# Editing a minibinder against UPF0102 protein COA86_12925

The target was UPF0102 protein COA86_12925 from Gammaproteobacteria.

Target sequence: MSLLDKRTNKKLVGDNVEDKAVAYLSSIGLKIVAQNYLCKMGEIDIIAREKDTLVFIEVRYRKDDRFGGSAISVNQSKQKRVVKAAAHYLQSHRLTNKIACRFDVMAIEGKIAFEHALASSQLNWIKGAFNASP

Starting binder: MDKEFVKEIVRRFQALFEAAEANGGKADREEIERLYDDLVDYAQDNPSEELIPFVYFLRYMSRGAIKEARKVLDYLKERYLN

Predicted structure:
Amino acid sequence: MSLLDKRTNKKLVGDNVEDKAVAYLSSIGLKIVAQNYLCKMGEIDIIAREKDTLVFIEVRYRKDDRFGGSAISVNQSKQKRVVKAAAHYLQSHRLTNKIACRFDVMAIEGKIAFEHALASSQLNWIKGAFNASP
Amino acid sequence: MDKEFVKEIVRRFQALFEAAEANGGKADREEIERLYDDLVDYAQDNPSEELIPFVYFLRYMSRGAIKEARKVLDYLKERYLN
């Protein structure tokens, strides 16, 4: 097997934690609107729709759970960037003040099996983890 | 899960896959989106981790990962179509 095959195979397989989070969210009825939304003000890992609410989701991952799940918070600097990116998304799609919004954190820990879905025990989904600051 | 809904989705998956094989591995993007929308609409009222392989199949098809998609399709057919 050539070195080219090794690189090609890595690109053909969706193995990152974010892709697994998307599959989980879809399986419980959230429609993924965007993934890895990037603008000048910041980035958002996942934008999803839960019924009439637009949810901006930050995915946090710890491969090793030896320290427990205590490091799932998003620092204030990151929160501000996510809020600014969300505002940019809303403005660009003419949704400002027209849709309910929420900021969530999906904290994921433990080993990620390449061909397996996330186990629900690996997931701590914190709805409304932070708010937009005026 | 609703047996008839799931069987219909898997049959549509099979048709999508066969068409992609006949088309150089290129899947019908509009059908992928329709299947995804139908799946998520169903999941809103019927949330289940059993739907995760269905989402993986569509994502593999959208990325042209035909070998991986076939593995998932075979699993789904055995489980839901017999």

All structures here were models, and every effect on binding was predicted from them rather than measured.

## A43→H + R63→K

Binder A43, in helix 2, rested against target S27 and I28, while R63, in helix 3, formed a salt bridge with target D19. With both edited, computed binding fell far below that of the starting design, the initial baseline.

The mutant had no reliable docked position. Histidine may have been too bulky for alanine's place, and lysine keeps arginine's charge without its broad hydrogen-bonding head, but either edit could have been responsible.

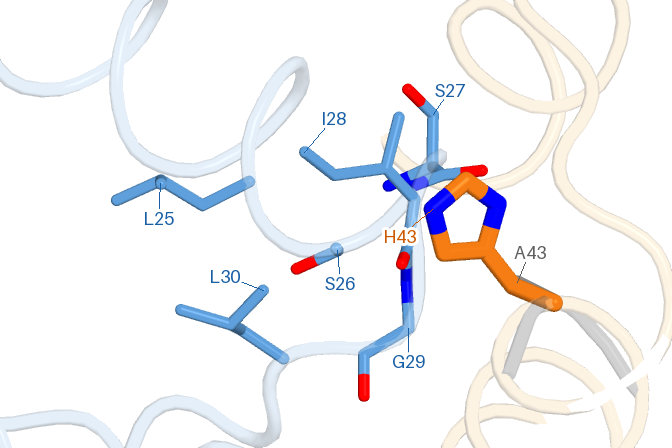
A43→H overlaid near target S27 and I28, with the old side chain in gray, the new one in orange and target residues in blue. The close-ups each come from a single predicted structure, whose polar contacts are dashed; some don't hold up in repeat predictions, and the text doesn't count them.

## P47→I + R63→S

P47, in the loop between binder helices 2 and 3, touched target I28, and R63 paired with target D19. The calculation strongly disfavored this mutant.

Again the model could not place the binder with confidence. Serine is too short and uncharged to replace the salt bridge, and removing proline may have loosened the loop. Both mutants so far had lost R63, which hinted at its importance without isolating it.

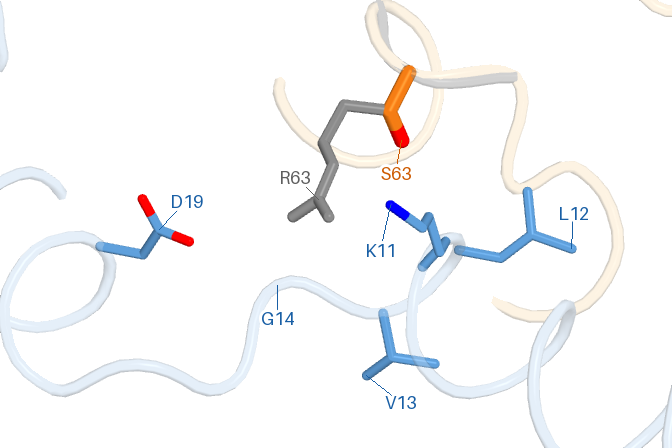
R63→S overlaid near target K11 and D19.

## Y56→F

Y56, in binder helix 3, lay against target A23. Removing just its hydroxyl sent computed binding sharply down.

No dependable binding mode emerged. The hydroxyl had no listed hydrogen bond to the target, so the contacts did not explain the drop.

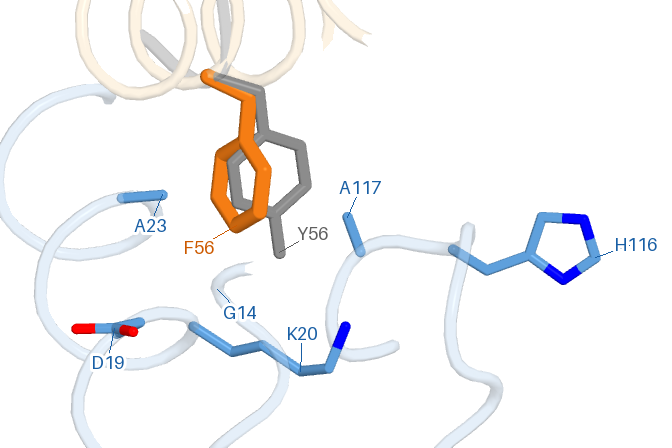
Y56→F overlaid near target D19, K20, A23 and H116.

## K71→E

K71, in binder helix 4, had no lasting contact with the target. Computed binding went up with the charge reversed, and this mutant became the baseline.

E71 also stayed clear of the target, and binder E49 lost its hydrogen bond to target S120. A longer-range electrostatic effect or a change within the binder was possible, but no new contact accounted for the gain.

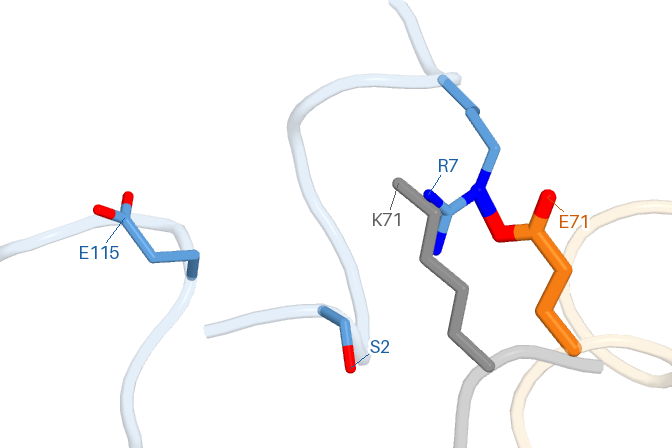
K71→E with target S2, R7 and E115.

## Y60→F + E68→W

Neither Y60 in binder helix 3 nor E68 in helix 4 touched the target consistently. The pair was heavily disfavored by the calculation.

The new residues found no steady partners either, and the binder docked differently. Trading polar groups for more hydrophobic surface may have encouraged that other arrangement, though the two edits could not be separated.

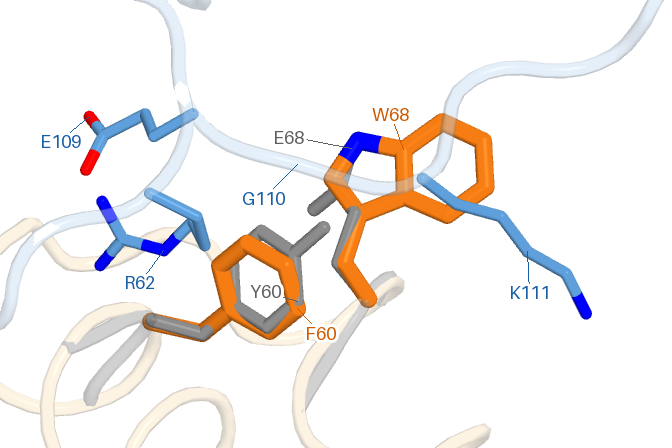
Y60→F + E68→W with target R62, E109, G110 and K111.

## E71→N

The baseline's E71 sat outside the direct interface. Swapping it for a shorter, neutral amide brought a steep fall in computed binding.

The docking became uncertain. Glutamate had now outperformed both lysine and asparagine, so a negative charge might have helped here, although the contacts offered no mechanism.

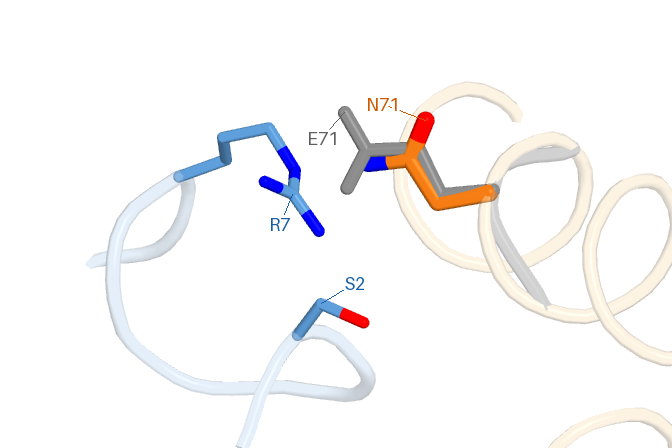
E71→N overlaid near target S2 and R7.

## I52→F

I52, in binder helix 3, nestled among target A23, Y24 and A117. Computed binding dropped a long way with phenylalanine in its place.

F52 kept those neighbors and also reached target S27, so touching more of the target was no guarantee of a better fit. The large, purely hydrophobic ring may have crowded this spot.

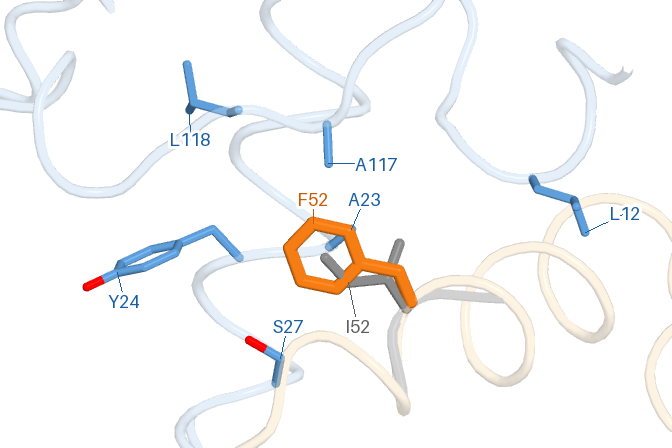
I52→F with target A23, Y24, S27 and A117.

## Y56→F + R59→L

Binder Y56 touched target A23. One helical turn away, R59 formed a salt bridge with target D19, hydrogen-bonded to Q35 and leaned on V22. The calculation favored the double mutant, and both edits joined E71 in the baseline.

The binder shifted on the target. F56 now spread across target D19, K20, A23 and H116, while L59 lay against D19 and V22. Binder V40 picked up a contact with target S26, and I52 lost target A117.

Replacing a long, charged arginine with leucine plausibly let this face of helix 3 settle as a hydrophobic patch, with R63 still pairing with target D19. Y56→F alone had fared badly, so its effect seemed to depend on context. That earlier mutant also lacked E71, however, and R59→L was never tested alone.

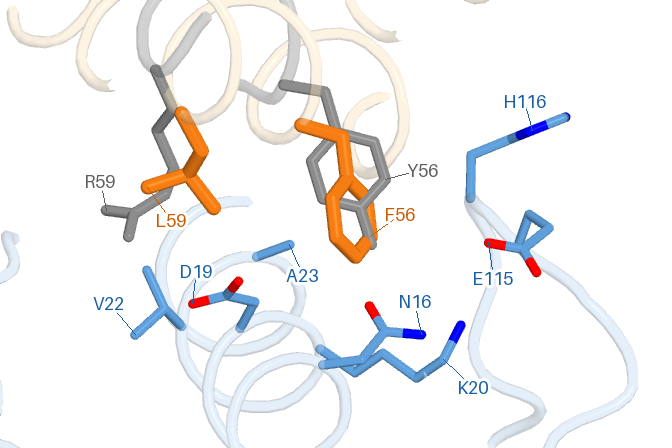
Y56→F + R59→L with target D19, K20, V22, A23 and H116.

## D37→E + F56→D

D37, in binder helix 2, made a salt bridge with target K31, and F56 covered target D19, K20, A23 and H116. Together the edits drove computed binding far down.

E37 kept its bridge, and D56 formed a new one with target K20, but the ring's broad contact was gone. Binder V40 lost target S26 and A43 lost I28, while binder Y60 and E68 met target F114. F56→D was the likelier cause, since it removed hydrophobic surface and put a negative charge near target D19.

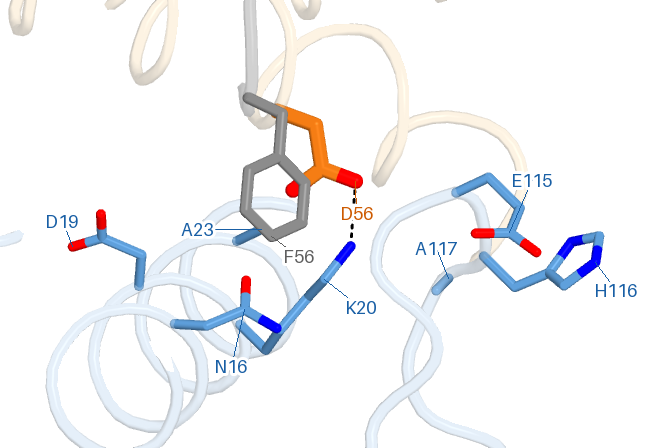
F56→D with target D19, K20, A23 and H116.

## K7→R

K7, in binder helix 1, had no regular partner on the target. Computed binding was essentially unchanged, and the baseline stayed.

R7 kept the charge and remained away from the interface. Binder E49 lost its contact with target Y24 at no apparent cost.

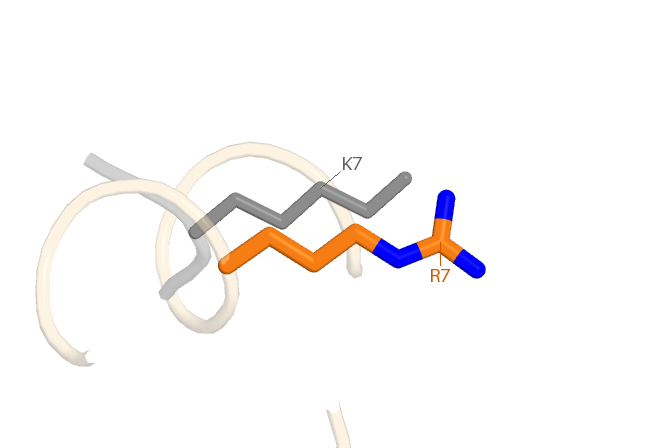
K7→R, with no target residue near enough to draw.

## I52→V + A69→G

Binder I52 now touched target A23 and Y24, whereas A69 in helix 4 made no steady contact. The calculation neither favored nor disfavored this mutant, and it was not adopted.

V52 held on to target A23 but no longer reached Y24, and G69 stayed out of contact. Position 52 seemed able to give up a little bulk.

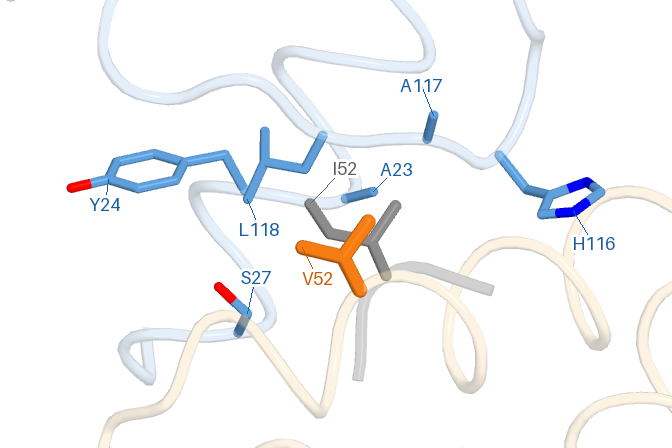
I52→V with target A23, Y24 and S27.

## E8→G + Q44→K

E8, in binder helix 1, lay away from the target. Q44, in helix 2, rested on target G29 and hydrogen-bonded to its backbone. Computed binding held about level, so neither edit was kept.

K44 still lay against target G29, but without the hydrogen bond. G8 touched nothing on the target, and binder E49 again let go of target Y24.

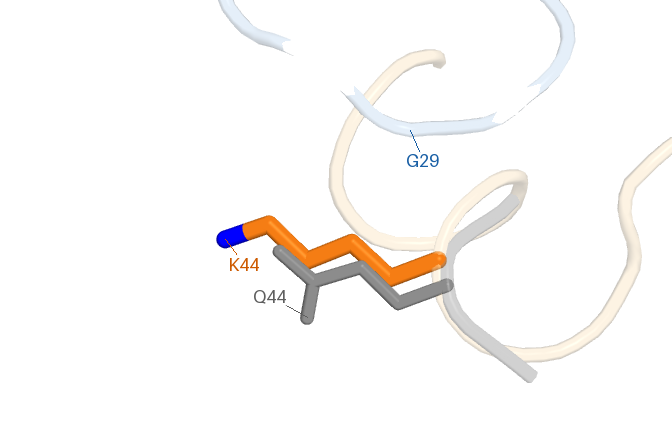
Q44→K beside target G29.

## Q44→K + A69→G

This mutant combined the edit at binder Q44, the hydrogen-bond partner of target G29, with the one at the noncontacting A69. Computed binding hardly moved, leaving the baseline in place.

K44 once more touched target G29 without bonding to it, and G69 gained no partner. Similar results with different companion edits suggested that this hydrogen bond was dispensable, at least with a long side chain still covering G29.

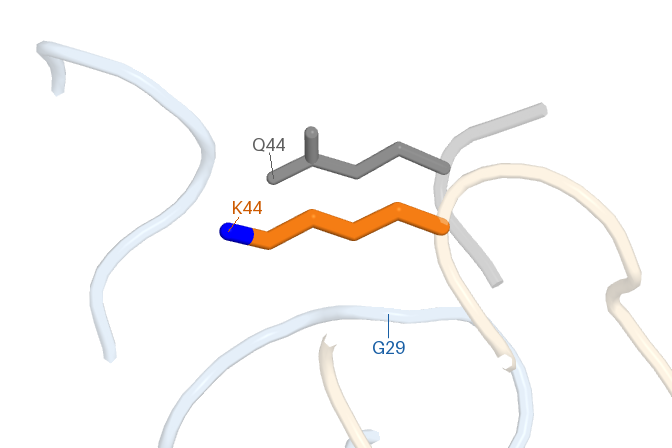
Q44→K next to target G29.

## Q44→N + E49→F

Binder Q44 bonded to and covered target G29, while E49, at the start of helix 3, touched target Y24. Computed binding went down.

The shorter N44 only grazed target G29. F49 reached target Y24, I28 and A117, and binder P53 and V72 met target F114, but F56 lost target H116. Poorer coverage of G29 or a disturbance from the new ring could each have explained the decline.

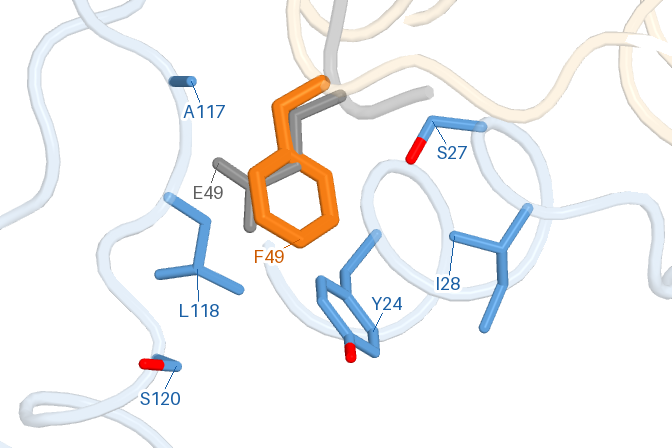
E49→F with target Y24, I28 and A117.

## Y75→L

Y75, in binder helix 4, had no persistent contact with the target. The calculation was indifferent to the edit, which was not carried forward.

L75 made no steady contact either, consistent with a position that contributed little to the interface.

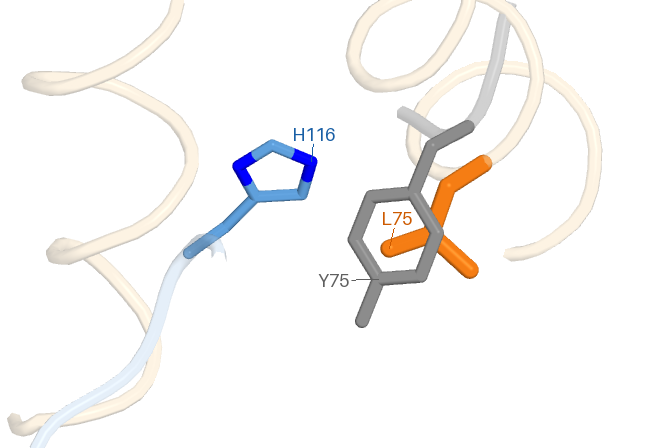
Y75→L near target H116.

## A43→P + L59→I

Binder A43 sat against target S27 and I28, and L59 against target D19 and V22. This combination was strongly disfavored by the calculation.

The binder moved, leaving P43 out of contact and I59 touching only target D19. Binder V40 lost target S26 and G29, and Q44 lost its hydrogen bond to G29, although binder D41 gained a salt bridge with target K31. The losses clustered in helix 2, which proline would be expected to distort, but isoleucine's failure to reach target V22 may also have mattered.

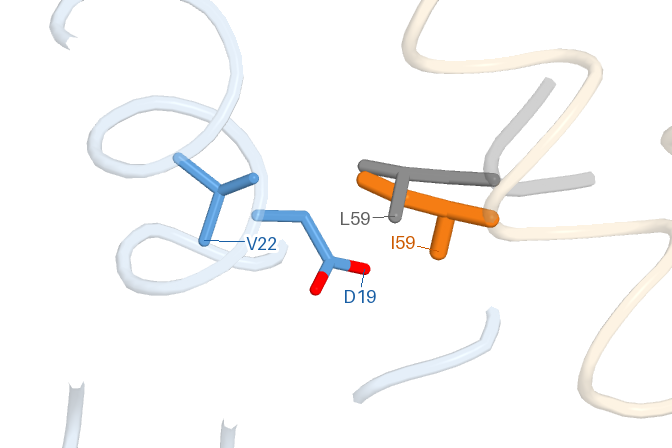
L59→I with target D19 and V22.

## I52→H + P53→Q

In binder helix 3, I52 touched target A23 and Y24, and P53 touched target H116. Computed binding stayed about the same, and the baseline was retained.

H52 contacted target H116 and A117 and hydrogen-bonded to the backbone of E115 and A117. Q53 also bonded to the backbone of target E115. Meanwhile, position 52 left target A23 and Y24, binder E49 lost Y24, and F56 lost H116. The new polar contacts with this target loop apparently just offset the lost packing.

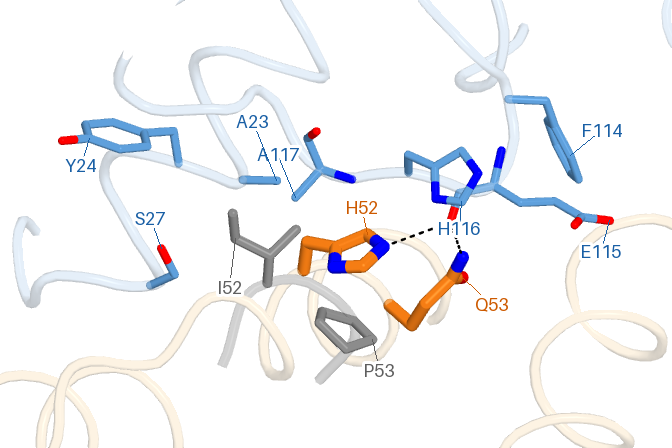
I52→H + P53→Q with target A23, Y24, E115, H116 and A117.

## The best design and what the target wants

The best design carried Y56→F + R59→L + K71→E. Its computed binding was far above that of the start, and its interface was modelled with confidence.

Final binder: MDKEFVKEIVRRFQALFEAAEANGGKADREEIERLYDDLVDYAQDNPSEELIPFVFFLLYMSRGAIKEAREVLDYLKERYLN

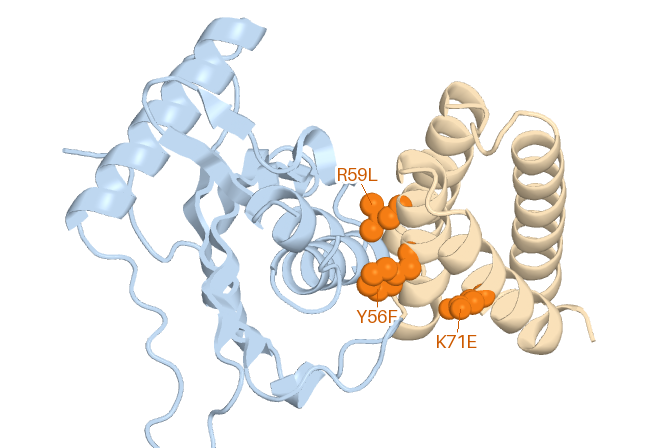
The final complex, with the target in pale blue, the binder in pale orange and the changed side chains as orange spheres.

The predictions favored a largely hydrophobic face on binder helix 3, laid along the target helix from D19 to S27. F56 and L59 worked as a pair, covering target D19, K20, V22, A23 and H116, with L51, I52 and V55 continuing the patch. Position 52 tolerated valine, or histidine alongside Q53, whereas phenylalanine was disfavored on an earlier baseline.

Helix 2 and the following loop held target S26 through I32. The favored arrangement kept the small A43 against target S27 and I28, V40 across S26, G29 and K31, and P47 on I28. Position 44 accepted a long side chain, glutamine or lysine, over target G29. Binder Y36 and the backbone of S48 supplied hydrogen bonds, though neither was edited.

Salt bridges flanked this surface, from binder D37 to target K31 and from binder R63 to target D19. Glutamate was also preferred at binder position 71, for reasons the contacts did not reveal.

The predictions argued against mutants with histidine or proline at 43, aspartate at 56, or a replacement for R63, although each of these came with a second edit. Extra aromatic bulk at 49, 52 or 68 likewise appeared only in disfavored mutants, even where it added contacts.